# Side-chain replacements in a nanobody against a bacterial MPN domain-containing protein

The site on this bacterial MPN domain-containing protein posed a problem of mixed chemistry: a binder had to cover aromatic and aliphatic side chains while accommodating the polar and charged groups among them. Every structure and binding outcome described here was computed rather than measured.

Target sequence: MILNNEQINYIINHAKKEYPKEVCGIIAGIVDNVKKIYRMKNVSEKPEICYFMDAKEQFKIFKKIRKQSFELLGIYHSHTNSKAYPSLRDVEMAYYDNVVYLIVSLENFNNPKIKAYKILNKKIKEQNIEKG

Starting nanobody: EVQLVESGGGLVQPGGSLRLSCAASGRSVSTLNMGWFRQAPGQEREFVALIVSDDDLTDYSDSAKGRFTISRDNAKNTVYLQMNSLKPEDTGVYFCAASEFIFNLGKYWGQGTQVTVSS

Residues are numbered sequentially along each chain, without an antibody numbering scheme. Initially, the nanobody's CDR2 lay against the target helix bearing K56, F59 and F62, while CDR3 reached I26, L72, I75 and the loop residues Y95 and Y96.

## 1. N33T and S53E

Binder N33 (CDR1) grazed target A55 and Q58, and binder S53 (CDR2) grazed A55. Replacing both was predicted to impair binding. The mutant had no reliable pose, and neither replacement could be singled out.

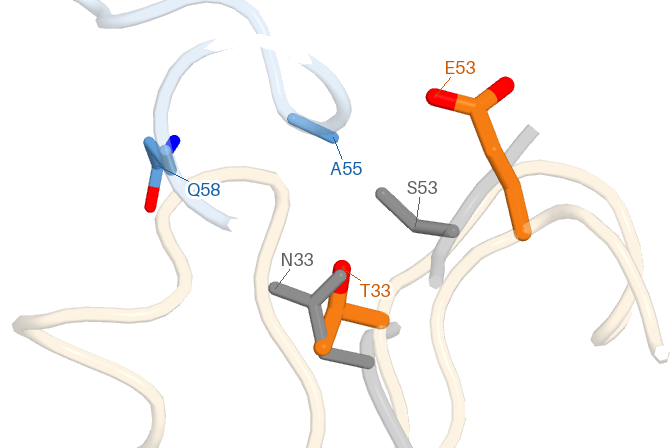
N33T and S53E near target A55 and Q58, with old side chains gray, new ones orange and target residues blue. These views use one predicted model apiece and draw its polar contacts as dashes; some don't hold up in repeat predictions, and the text doesn't count them.

## 2. L57F and N104E

Binder L57 (CDR2) rested on target F59, and N104 (CDR3) on target Y96. The predicted verdict on this mutant was detrimental. Its placement was uncertain; extra bulk beside F59 or a new charge beside Y96 could have been responsible.

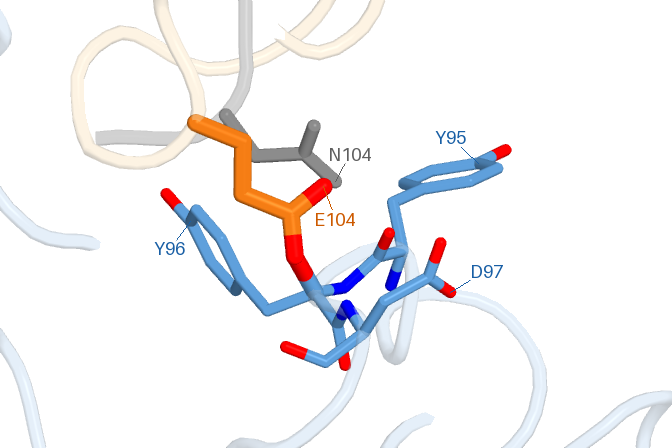
N104E near target Y95, Y96 and D97.

## 3. N33D

This replacement put a charge where binder N33 brushed target A55 and Q58. Engineered into the running best, still the starting design, it loosened predicted binding. No dependable pose emerged. As aspartate and asparagine are similar in size, the charge was the likely liability.

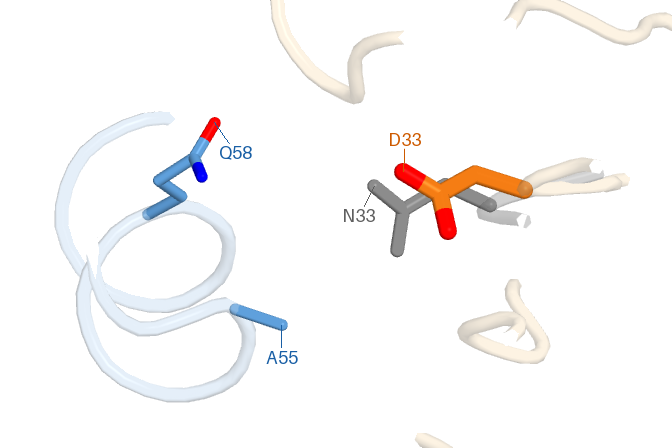
N33D near target A55 and Q58.

## 4. L50K and K107R

Binder L50 (CDR2) lay against target F59 and F62, and K107 (CDR3) against target Y95. The two replacements were predicted to weaken binding. The mutant was not placed with confidence. Burying lysine's charge against two phenyl rings would be costly, although arginine may have contributed.

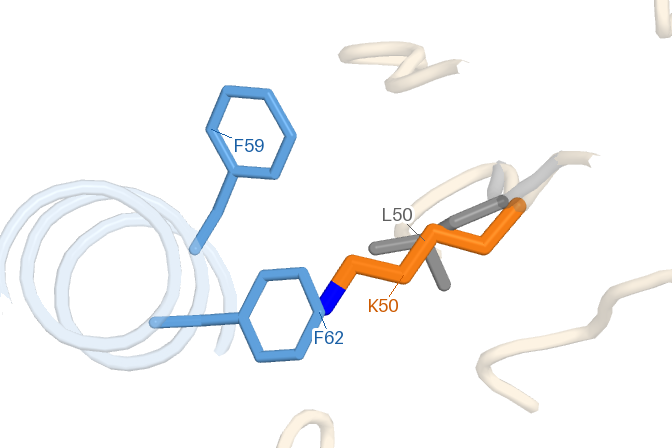
L50K, laid onto the earlier design's pose, near target F59 and F62.

## 5. D59L and K107Y

Binder D59 (CDR2) touched target F59 and formed a salt bridge with R66, while binder K107 leaned on Y95. The computed verdict was unfavorable, and the pose was unresolved. Leucine cannot pair with arginine, but that loss was inseparable from the effect of tyrosine.

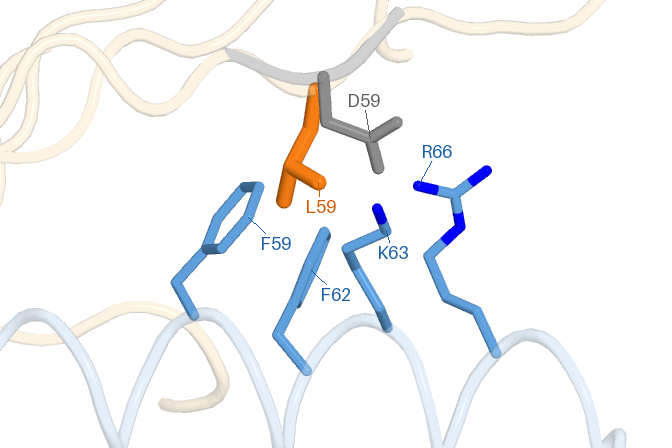
D59L, laid onto the earlier design's pose, near target F59, F62, K63 and R66.

## 6. T31S and N33F

In CDR1, T31 had no persistent target contact, and N33 only skimmed target A55 and Q58. Introduced together, the replacements tightened predicted binding, and the mutant became the running best. F33 packed against both residues, while S31 stayed uninvolved. The ring plausibly filled an underused space, though it was not tested alone.

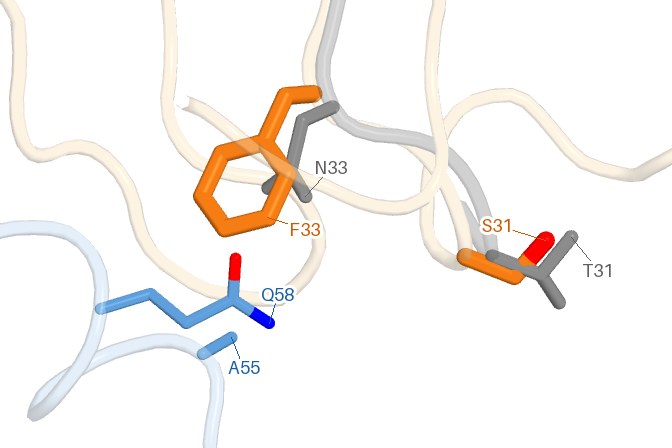
N33F and T31S, with target A55 and Q58.

## 7. L50M and K107D

Binder L50 contacted target F59 and F62, and binder K107 now both packed against and hydrogen-bonded to Y95. This pair was predicted to impair binding severely. No credible pose remained. Methionine kept the hydrophobic character, so the shortened, charge-reversed side chain at 107 was a reasonable but unproven suspect.

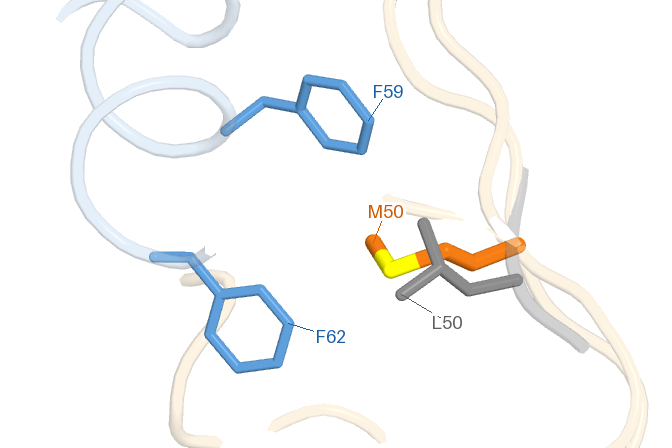
L50M near target F59 and F62.

## 8. D59A and F101W

Binder D59 touched target F59 and paired with R66; binder F101 (CDR3) nestled among target I26, M53, L72 and I75. The predicted verdict was detrimental. A59 still touched F59 but lacked the salt bridge. W101 kept M53 and exchanged the aliphatic residues for F52, Q58, Y95 and Y96, suggesting that it was too large for the pocket. A new contact between binder D54 and target K56 evidently did not compensate.

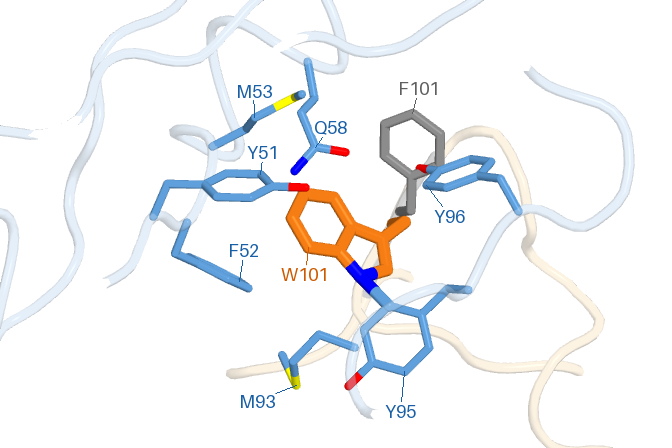
F101W near target F52, M53, Q58, Y95 and Y96.

## 9. F33Y and S53L

Binder F33 packed against target A55 and Q58, and S53 lightly touched A55. Built into the running best, the replacements loosened modelled binding. Y33 only grazed its partners, L53 made no lasting contact, and the salt bridge from binder D55 to target K56 disappeared. Either added bulk may have displaced the loops.

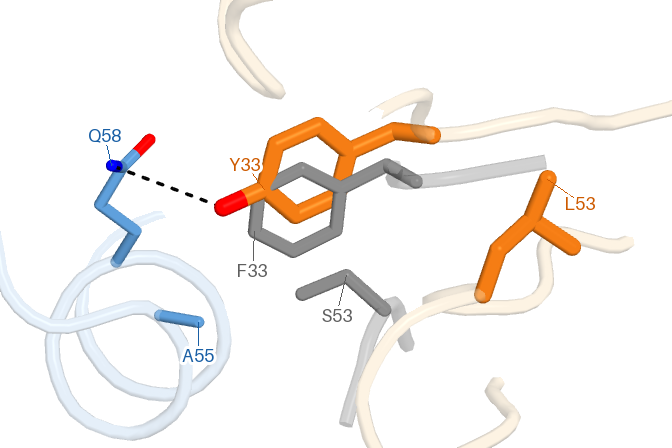
F33Y and S53L near target A55 and Q58.

## 10. T58W and K107V

Binder T58 (CDR2) made marginal contact with target F59, and K107 packed and hydrogen-bonded against Y95. Replacing both was predicted to reduce binding. W58 gained no further contact, while V107 kept the packing without the hydrogen bond, a possible source of the decline.

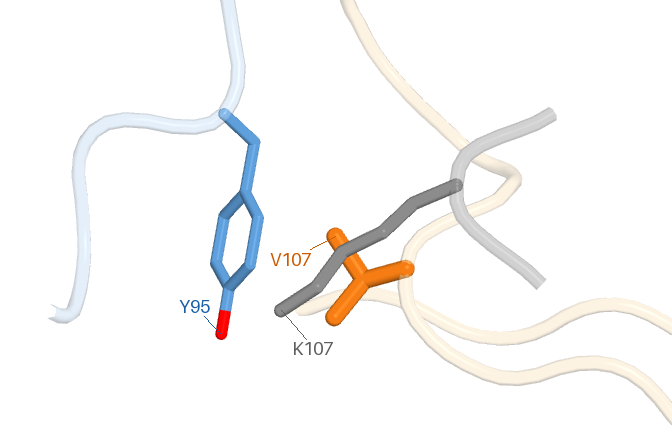
K107V beside target Y95.

## 11. D55S

Binder D55 (CDR2) packed against target K56 and formed a salt bridge with it. The computed verdict was beneficial, and D55S was carried forward. Serine scarcely touched K56, so the contacts did not explain the gain. Exposed salt bridges often contribute little once the cost of shedding water is paid.

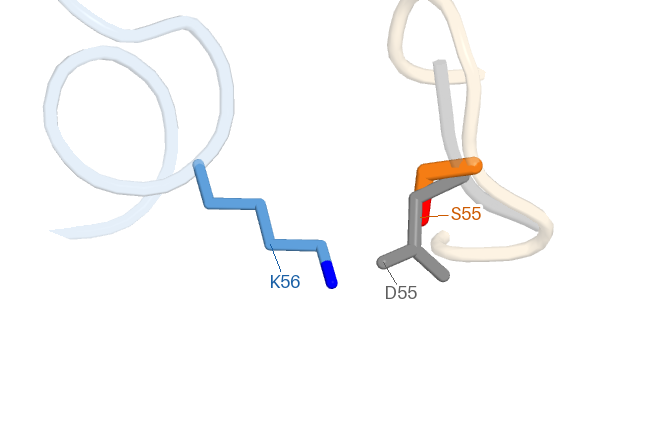
D55S beside target K56.

## 12. F33V and I102W

Binder F33 covered target A55 and Q58. Binder I102 (CDR3) packed against Q58, F59 and F62, with a backbone hydrogen bond to Q58. Engineered into the running best, the replacements greatly loosened predicted binding and left no trustworthy pose. Valine may have opened a gap, tryptophan may have crowded the helix, or both.

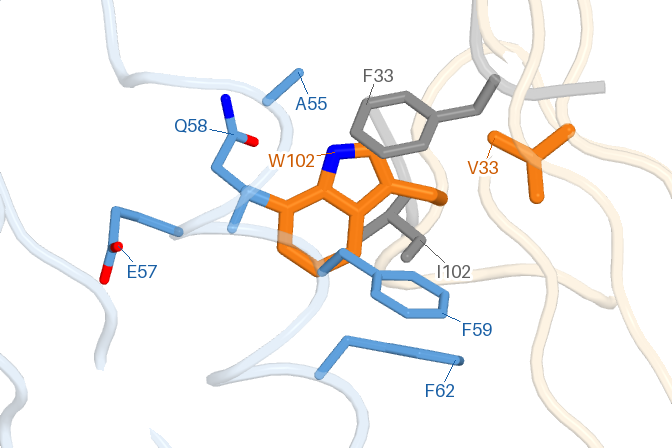
I102W and F33V near target A55, Q58, F59 and F62.

## 13. V52E and D59G

Binder V52 (CDR2) sat against target A55 and F59, and binder D59 also touched F59. These replacements were predicted to damage binding heavily. The pose became uncertain, perhaps because glutamate brought charge onto a nonpolar patch while glycine removed packing.

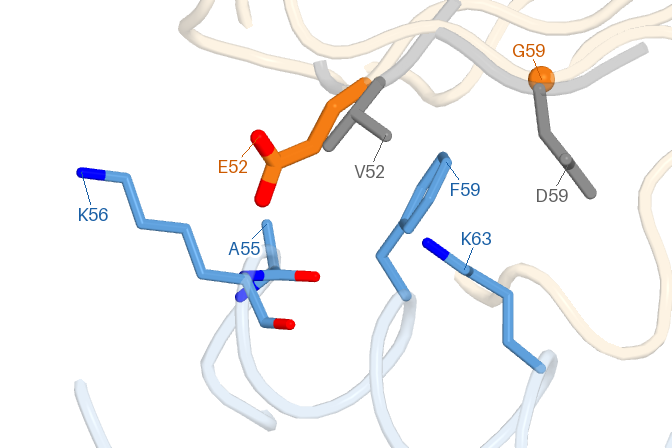
V52E and D59G near target A55, K56, F59 and K63.

## 14. F103I

Binder F103 (CDR3) lay among target I26, I61, F62, I65 and L72, with a backbone hydrogen bond to Y96. The predicted verdict on isoleucine was strongly detrimental. Without a convincing pose, the simplest inference was that a smaller, branched side chain could not replace the flat ring.

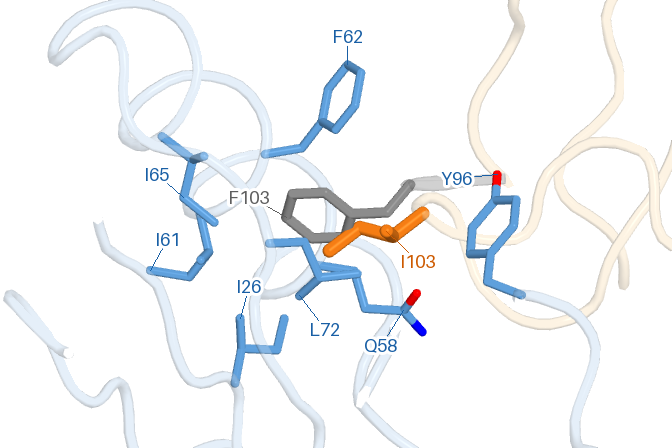
F103I near target I26, I61, F62, I65, L72 and Y96.

## 15. F101Y

Binder F101 contacted target I26, M53, Q58, L72 and I75. Adding a hydroxyl to it in the running best loosened predicted binding. Y101 kept M53 but otherwise turned to M93, Y95 and Y96. Like tryptophan, it left the aliphatic pocket, which apparently disfavored larger, more polar rings.

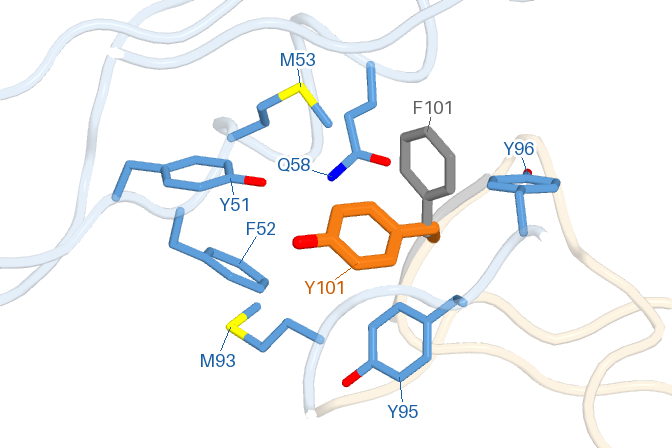
F101Y near target M53, M93, Y95 and Y96.

## 16. S53P and E100D

Binder S53 brushed target A55, and E100 (CDR3) at this stage only grazed target Q58 and Y95. The pair was predicted to improve binding and was retained. P53 packed against A55, while D100 packed against F52 and made a backbone hydrogen bond to Q58, contacts E100 had shown at the start. Proline may have stiffened CDR2 and the shorter acid may have fitted better; their contributions were not separated.

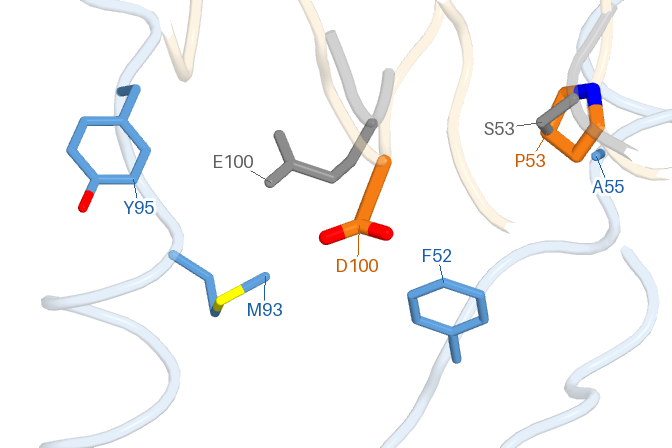
E100D and S53P near target F52, A55, M93 and Y95.

## 17. F103L and K107L

Binder F103 contacted target I26, F62, I65 and L72, and K107 rested on Y95. The computed verdict was strongly detrimental. Both leucines kept the same partners, so the contacts did not explain the loss, although it agreed with F103I in suggesting a need for the ring.

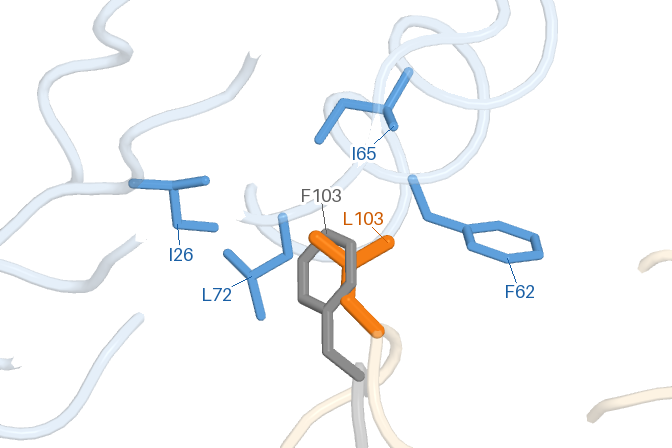
F103L near target I26, F62, I65 and L72.

## What the predictions favored

The best design was mutant 16, carrying T31S, N33F, S53P, D55S and E100D. It was predicted to bind far better than the start, with moderate confidence in its interface.

Final nanobody: EVQLVESGGGLVQPGGSLRLSCAASGRSVSSLFMGWFRQAPGQEREFVALIVPDSDLTDYSDSAKGRFTISRDNAKNTVYLQMNSLKPEDTGVYFCAASDFIFNLGKYWGQGTQVTVSS

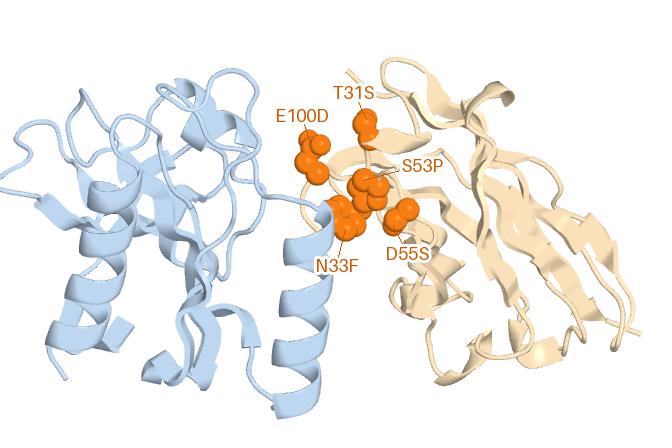
The final complex, with the target pale blue, the binder pale orange and side chains that differ from the start as orange spheres.

The predictions favored a hydrophobic CDR3 core: phenylalanines at binder positions 101 and 103 against the target's aliphatic cluster, with I102 on the helix. Single replacements argued against tyrosine at 101 and isoleucine at 103. Around target A55, the preferred combination was binder F33 and P53, while aspartate at 33 was disfavored. Binder L50, V52 and L57 covered target F59, and mutants that put charge at 50 or 52 fared poorly.

At the rim, the predictions favored serine over aspartate at binder 55 and accommodated D100 beside target F52. They also supported keeping binder D59 near target R66 and binder N104 and K107 against target Y96 and Y95, although these were changed only alongside other positions. Overall, the models favored snug nonpolar packing, without added charge or oversized rings in the core.